# Fitting a nanobody to an S4 domain protein

How can a binder cover small hydrophobic side chains while satisfying the charged groups and exposed backbone beside them? That is the problem posed by this site on an RNA-binding S4 domain-containing protein from Bdellovibrionota, where an alanine-rich helix lies near strands and polar loops.

Target sequence: MQDFIPPKPPKSFRIVLELNRSEKRLDAVLLAAIKAQSEDLNLREITRTQYKELFKDGKILIKGQRATPSSSVAKGVTYVDILGFKNK

Starting nanobody: QVQLVESGGGLVQAGGSLRLSCAASRYDPNLIARAWFRRAPGKEREFVAAIGWISGRTYYADSVKGRFTISRDHAKNTVSLQMNSLRPEDTAVYYCAIGDIVVTNVIPDALDYWGQGTRVTVSA

In silico complex, binder last:
Amino acid sequence: MQDFIPPKPPKSFRIVLELNRSEKRLDAVLLAAIKAQSEDLNLREITRTQYKELFKDGKILIKGQRATPSSSVAKGVTYVDILGFKNK
Amino acid sequence: QVQLVESGGGLVQAGGSLRLSCAASRYDPNLIARAWFRRAPGKEREFVAAIGWISGRTYYADSVKGRFTISRDHAKNTVSLQMNSLRPEDTAVYYCAIGDIVVTNVIPDALDYWGQGTRVTVSA
């Protein structure tokens, strides 16, 4: 199976979510993936406040569109792009 | 409970190839990450490769890209690691692991079940 891969925004960090069933809360699924990776250690240490601000500022995108914490995530592969995270 | 059994380790000359296999005792649809880690003497475990069980999407450490290939076999519930162009620096105990999250450079704490390891020695 070959998935279409959306264009990655400049200066973003891409998390690829793989789910065996749909999930109703993007924020929970995405945070688990952020904590499980070691590619960007600054992002892994994100605080709850900083994480909420990424959503508020429109810095979490799916297919180029702003996602919300309560966005649902479909079964299969979803590409989530996190714009310009800086610690502070 | 899931038990993982690695096989295929051994002694090989530099430039050679080995294929590791890992069989899982049970299929659990929530355990979608399959990964290989290795531990060289005196070092911590390091990520080698991972594959998403459902998607087949693969992830590799930079040190093994182009030389190692991870693959899955749904019918046998196995994951394999084809290791080509082996170097003495690849000498390590190789561990199979599975968990519910697959990401690039997944950390060991994110994996739920681990095999006992299989030793790979690459001689000069």
């Amino acid at each position: 199976m070959q998935d279409f891969i959306p264009p990655k925004p400049p200066k973003s960090f891409r998390i690829v979510l793989e789910l065996n069933r749909s999930e109703k809360r993007l924020d929970a699924v995405l945070l688990a993936a952020i904590k499980a990776q070691s590619e960007d250690l600054n992002l892994r240490e994100i605080t709850r406040t900083q994480y909420k601000e990424l959503f508020k500022d429109g810095k979490i995108l799916i297919k180029g569109q702003r996602a919300t914490p309560s966005s649902s995530v479909a079964k299969g592969v979803t590409y989530v792009d996190i714009l310009g995270f800086k610690n502070k | 409970q899931v038990q993982l059994v690695e096989s295929g380790g051994g002694l090989v000359q530099a430039g050679g190839s080995l294929r590791l296999s890992c069989a899982a005792s049970r299929y659990d649809p929530n355990l979608i990450a399959r990964a290989w880690f290795r531990r060289a003497p005196g070092k911590e475990r390091e990520f080698v490769a991972a594959i998403g069980w459902i998607s087949g999407r693969t992830y590799y450490a930079d040190s093994v890209k182009g030389r190692f290939t991870i693959s899955r076999d749904h019918a046998k519930n196995t994951v394999s690691l084809q290791m080509n162009s082996l170097r003495p620096e690849d000498t390590a105990v190789y561990y199979c692991a599975i968990g519910d999250i697959v990401v690039t450079n997944v950390i060991p704490d994110a994996l739920d079940y681990w095999g006992q390891g299989t030793r790979v020695t690459v001689s000069a």

All structures and binding outcomes here are computed, not measured. Numbering is sequential along each chain rather than by an antibody scheme. Each mutant carries replacements in the nanobody's binding loops (CDRs) and is compared with the running best from which it is made.

## N30D+I54N

In CDR1, N30 grazes target N20 and R21. In CDR2, I54 rests on target N20 and makes a backbone hydrogen bond to target E18. What do aspartate and asparagine do here?

Prediction: The modelled interaction gets stronger, and both replacements are kept. D30 hydrogen-bonds to target N20, which N54 only brushes. Polar partners may suit this amide, though neither replacement is tested alone.

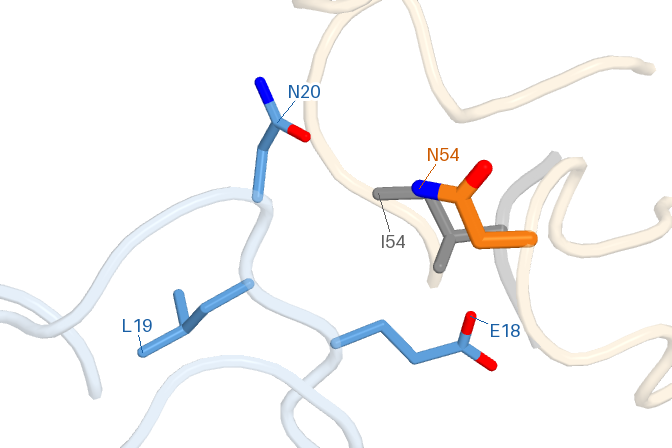
I54N near target E18 and N20, with the old side chain gray, the new one orange and target residues blue. The close-ups each come from a single predicted structure, whose polar contacts are dashed; a bond that most other predictions lack is treated as absent in the text.

## D30N+N105G

D30 bonds to target N20, while N105 in CDR3 lies against target S38 and E39. What if one loses its charge and the other its side chain?

Prediction: The predicted effect is negative, so the running best stands. The hydrogen bonds persist, but G105 loses the packing. Either replacement could be responsible.

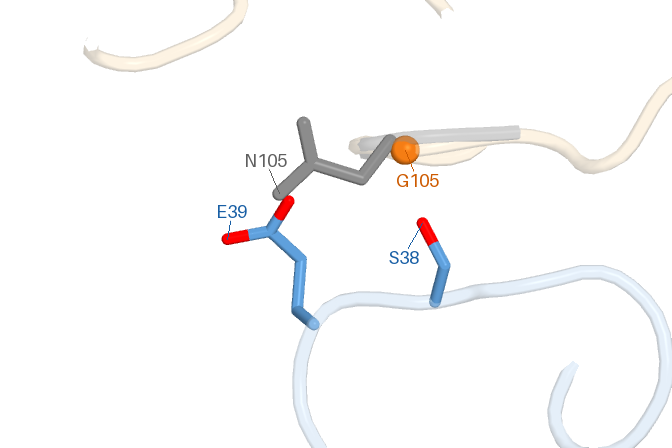
N105G beside target S38 and E39.

## G52S+I107H

G52 in CDR2 scarcely reaches target E18, and I107 in CDR3 sits against target A36 and S38. How do more polar residues fare?

Prediction: This mutant is more likely to bind, by the model, and becomes the running best. S52 hydrogen-bonds to target E18, plausibly a good hydroxyl-carboxylate match. H107 keeps the backbone bond to target A36 and leans on target R44.

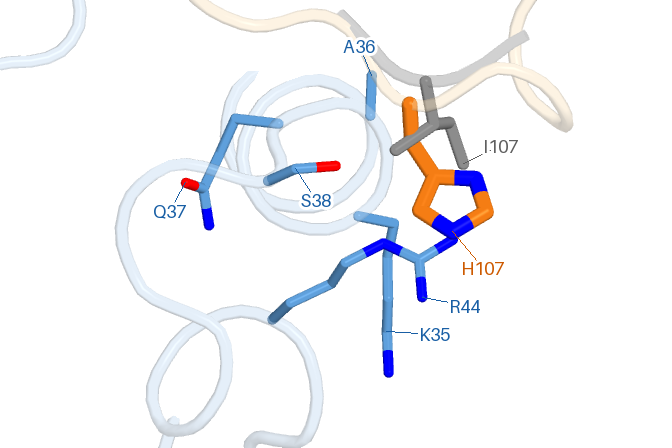
I107H among target A36, S38 and R44.

## T104R+N105G

In CDR3, T104 touches target E39, and N105 touches target S38 and E39. Do arginine and glycine change anything?

Prediction: The predicted effect is neutral, and neither is kept. R104 meets target E39 without a salt bridge, while G105 retains backbone bonding to target S38. The backbone may matter most at 105, unless arginine masks a loss.

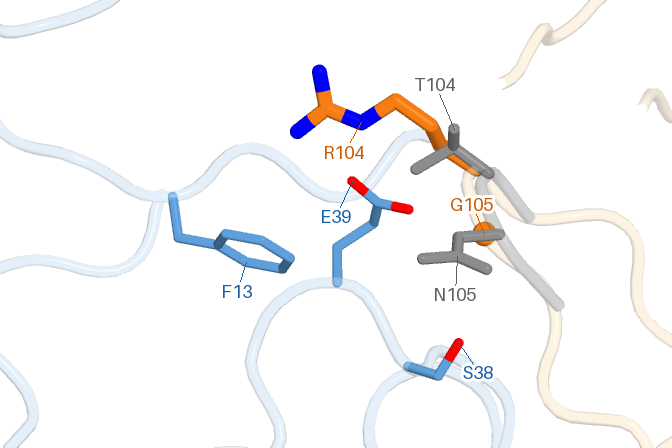
T104R+N105G near target S38 and E39.

## I32K+V103M

I32 in CDR1 rests on target E18, and V103 in CDR3 on target A36 and Q37. What follows from longer, flexible side chains?

Prediction: The modelled interaction gets weaker. K32 bonds to the backbone of target E18 and M103 reaches target A33, but binder D30 and S55 each lose a hydrogen bond. The added length may unsettle neighbouring contacts.

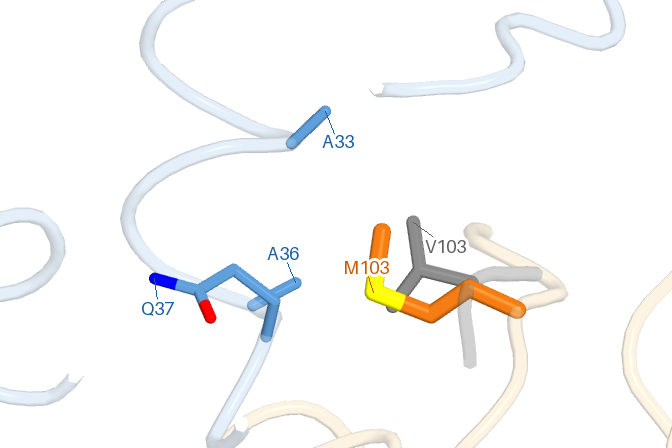
V103M against target A33, A36 and Q37.

## D30S+H107T

Here D30 bonds to target N20 and forms a salt bridge with target R21, while H107 contacts target R44. Can small hydroxyl residues stand in?

Prediction: Binding is about as likely, by the model, and the running best stays. S30 only skims target N20, while T107 sits on target A36 with the backbone bond intact. The salt bridge appears dispensable.

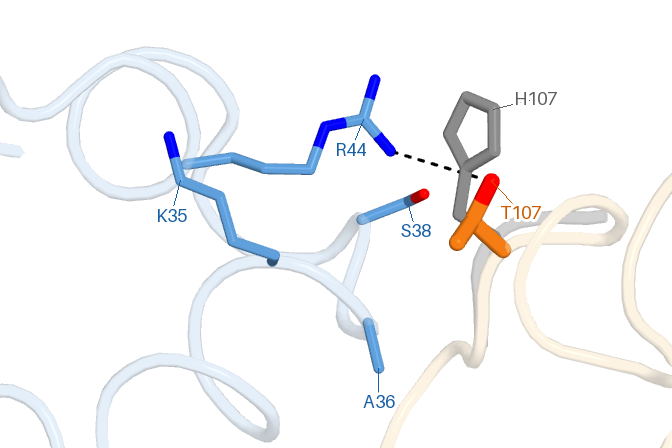
H107T near target A36 and R44.

## H107Y

H107 pairs its backbone with target A36 and lies against target R44. How does tyrosine compare?

Prediction: The predicted effect is strongly negative, and no reliable bound arrangement emerges. The larger ring may not fit where the backbones meet.

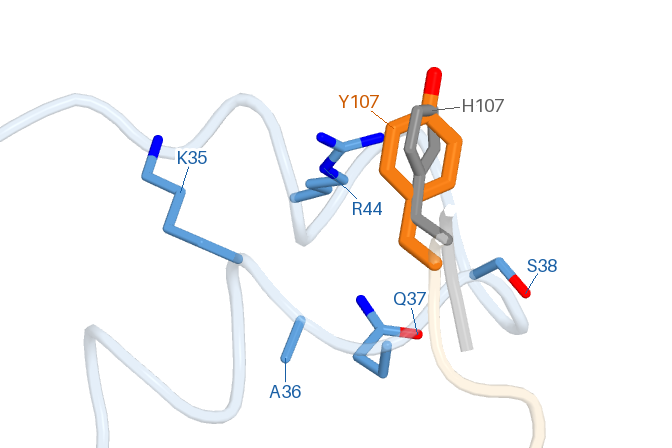
H107Y among target A36, S38 and R44.

## V102M+V103Y

In CDR3, V102 contacts target E18, and V103 contacts target A36 and Q37. What does extra bulk do?

Prediction: This mutant is far less likely to bind, by the model, and its placement is uncertain. Crowding is plausible, but there are no dependable contacts to confirm it.

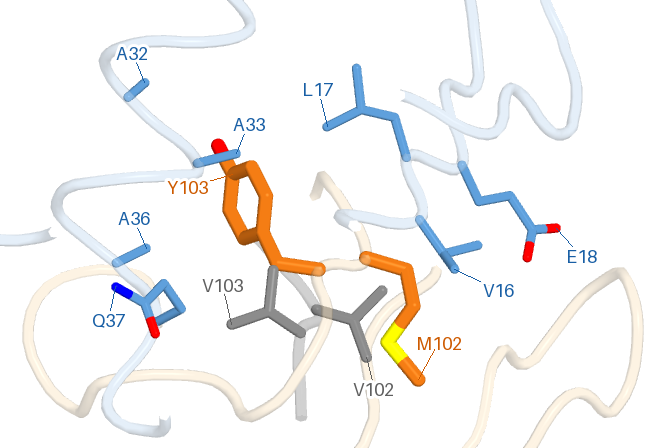
V102M+V103Y near target E18, A36 and Q37.

## S52T

S52 hydrogen-bonds to target E18. Threonine keeps the hydroxyl and adds a methyl group. Does that matter?

Prediction: The modelled interaction gets much weaker, leaving no trustworthy complex. Since glycine and serine both fit, the space is probably too tight for a branch.

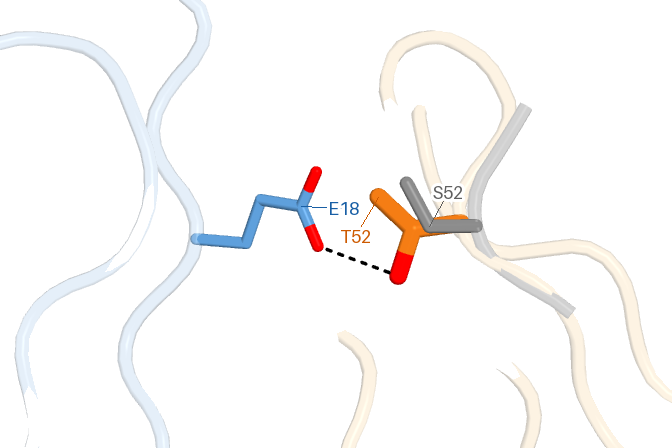
S52T beside target E18.

## R57I

R57 in CDR2 lies on target V16 and hydrogen-bonds to target Y79. What happens with isoleucine, which is shorter and uncharged?

Prediction: The predicted effect is positive, and I57 joins the running best. It settles against target V77, while binder V103 regains contact with target A33. A hydrophobic side chain seems to suit these valine-bearing strands enough to offset the lost bond.

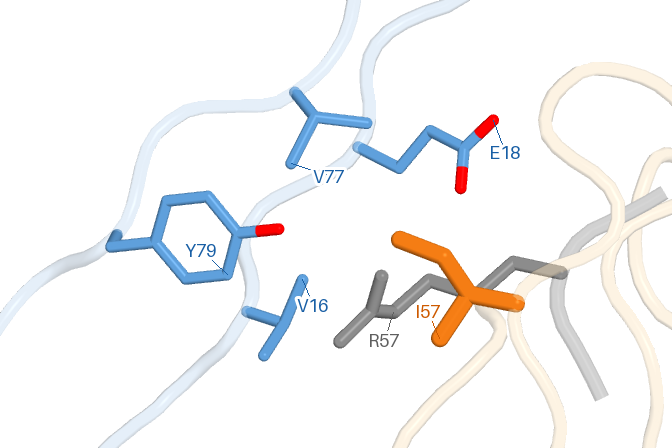
R57I near target V16, V77 and Y79.

## P29E+I32T

In CDR1, P29 makes a backbone bond to target N20, and I32 touches target E18. How does a more polar loop behave?

Prediction: Binding becomes less likely, by the model. E29 keeps the bond, but T32 has no lasting contact, and binder N105 loses its bond to target E39. Lost packing at 32 may contribute.

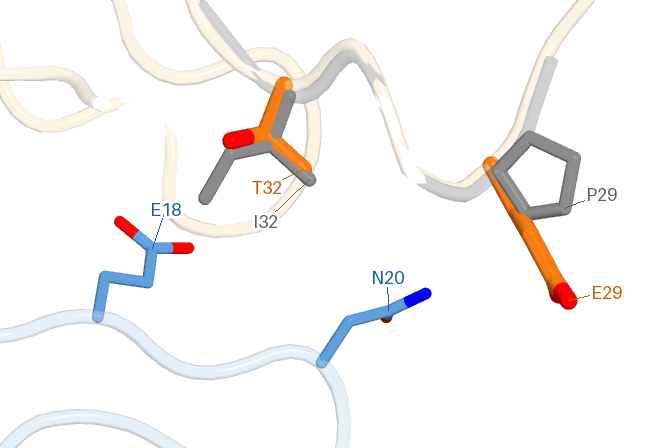
P29E+I32T beside target E18 and N20.

## I32Y+N54K

I32 rests on target E18, and N54 now hydrogen-bonds to target N20. What do tyrosine and lysine bring?

Prediction: The predicted effect is strongly negative. Yet Y32 touches both target residues and bonds to the backbone of target E18, while K54 still bonds to target N20. These contacts do not explain the result.

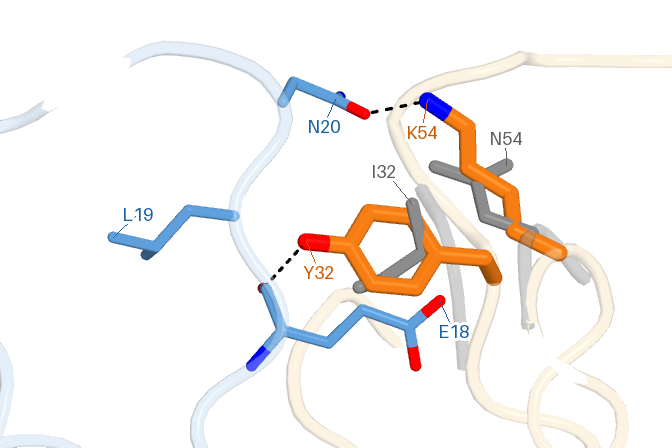
I32Y+N54K near target E18 and N20.

## I101L+A110G

In CDR3, I101 covers target A32 and A36, and A110 also meets the latter. What comes of moving one methyl group and removing another?

Prediction: The modelled interaction gets far weaker. L101 keeps only target A32, G110 makes no stable contact, and binder N105 loses its bond to target E39. Uncovering target A36 is a likely cost.

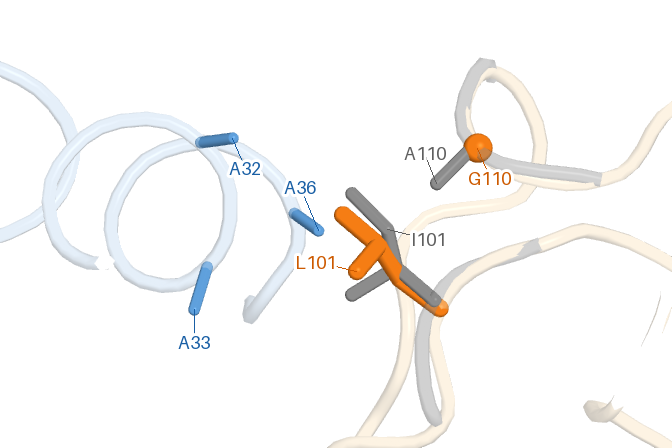
I101L+A110G against target A32, A33 and A36.

## V103A+H107G

V103 spans target A33, A36 and Q37, while H107 meets target A36 and R44. What if both shrink?

Prediction: Binding is much less likely, by the model, which finds no convincing placement. Reduced helix coverage or a floppier CDR3 could be responsible.

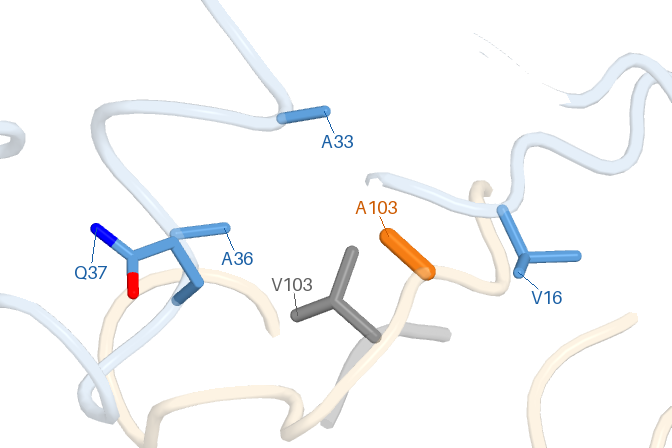
V103A near target A33, A36 and Q37.

## N54T+H107D

N54 bonds to target N20, and H107 lies against positively charged target R44. How do threonine and aspartate fare?

Prediction: The predicted effect is negative, although D107 gains a salt bridge with target R44 and a hydrogen bond to target S38. T54 loses the bond to target N20, which, like the cost of stripping water from aspartate, may outweigh those gains.

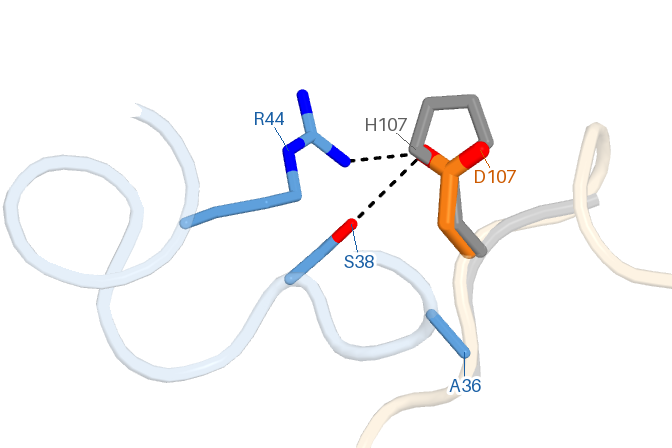
H107D among target A36, S38 and R44.

## H107I

H107 contacts target A36 and R44. What does restoring the starting isoleucine do?

Prediction: The modelled interaction is about unchanged, so H107 stays. I107 keeps the backbone bond and touches target A36, S38 and R44. This suggests that S52 supplies most of the gain in G52S+I107H.

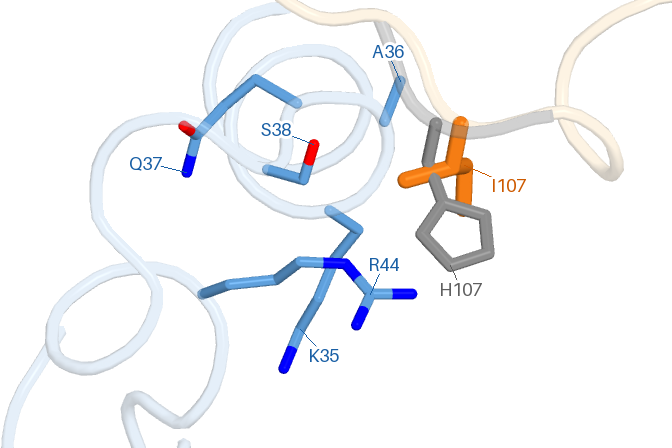
H107I beside target A36, S38 and R44.

## P29H

P29 makes a backbone bond to target N20. Does exchanging rigid proline for histidine matter?

Prediction: The predicted effect is neutral, and P29 remains. H29 makes the same bond, which apparently depends little on the side chain.

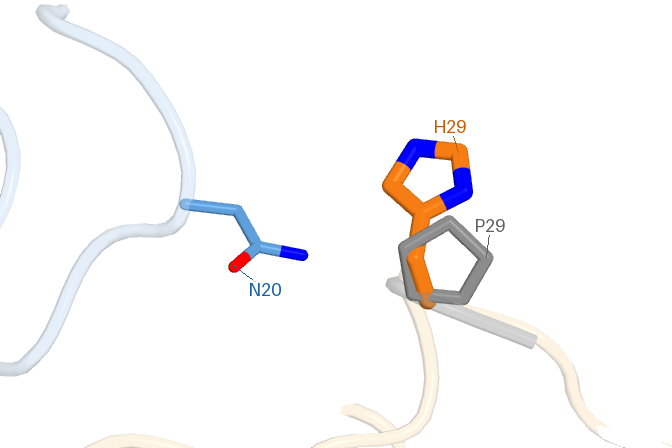
P29H beside target N20.

## S55D+V103A

S55 in CDR2 hydrogen-bonds twice to target E18, and V103 covers target A33, A36 and Q37. What do aspartate and alanine do?

Prediction: The modelled interaction gets much weaker, with no dependable structure. Aspartate may repel target E18, but V103A is shared with another poor mutant, so the cause is unresolved.

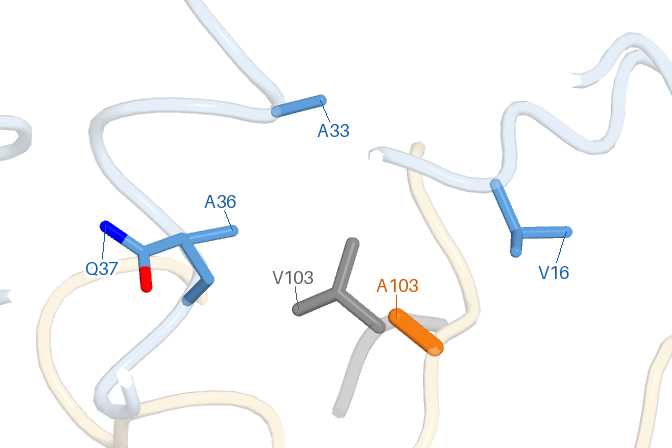
V103A facing target A33, A36 and Q37.

## H107F

H107 bonds to the backbone of target A36 and leans on target R44. How does phenylalanine, lacking tyrosine's hydroxyl, behave?

Prediction: This mutant is far less likely to bind, by the model, and cannot be placed reliably. Tyrosine behaves alike, so the six-membered ring is the probable obstacle.

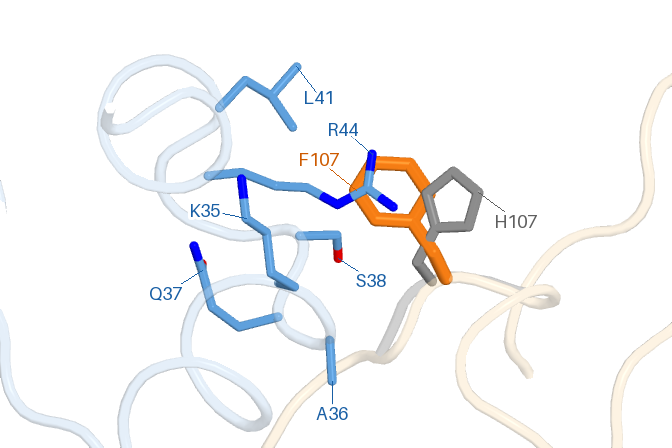
H107F among target A36, S38 and R44.

## The overall best design

The best design carries N30D+G52S+I54N+R57I+I107H and is far more likely to bind than the start, by the model, with a confidently predicted interface.

Final sequence: QVQLVESGGGLVQAGGSLRLSCAASRYDPDLIARAWFRRAPGKEREFVAAISWNSGITYYADSVKGRFTISRDHAKNTVSLQMNSLRPEDTAVYYCAIGDIVVTNVHPDALDYWGQGTRVTVSA

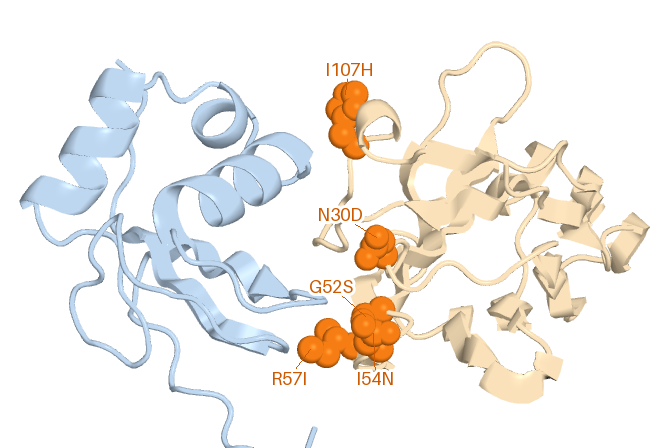
The final complex, with the target pale blue, the binder pale orange and side chains that differ from the start as orange spheres.

## What this target wants

Around target E18 and N20, the predictions favor compact hydrogen-bonding partners: binder S52 and S55 for the glutamate, and N54 and D30 for the asparagine, although D30 seems replaceable. They also favor hydrophobic packing, with binder I32 and V102 along target E18, binder I57 on target V77, and binder I101, V103 and A110 over the target's helical alanines.

Binder positions 29, 105 and 107 supply backbone bonds and allow some variety, with histidine, isoleucine and probably threonine comparable at 107.

The predictions most clearly disfavor threonine at 52 and phenylalanine or tyrosine at 107. Paired replacements also caution against resizing 32, 102 or 103, placing an acid at 55, or uncovering target A36.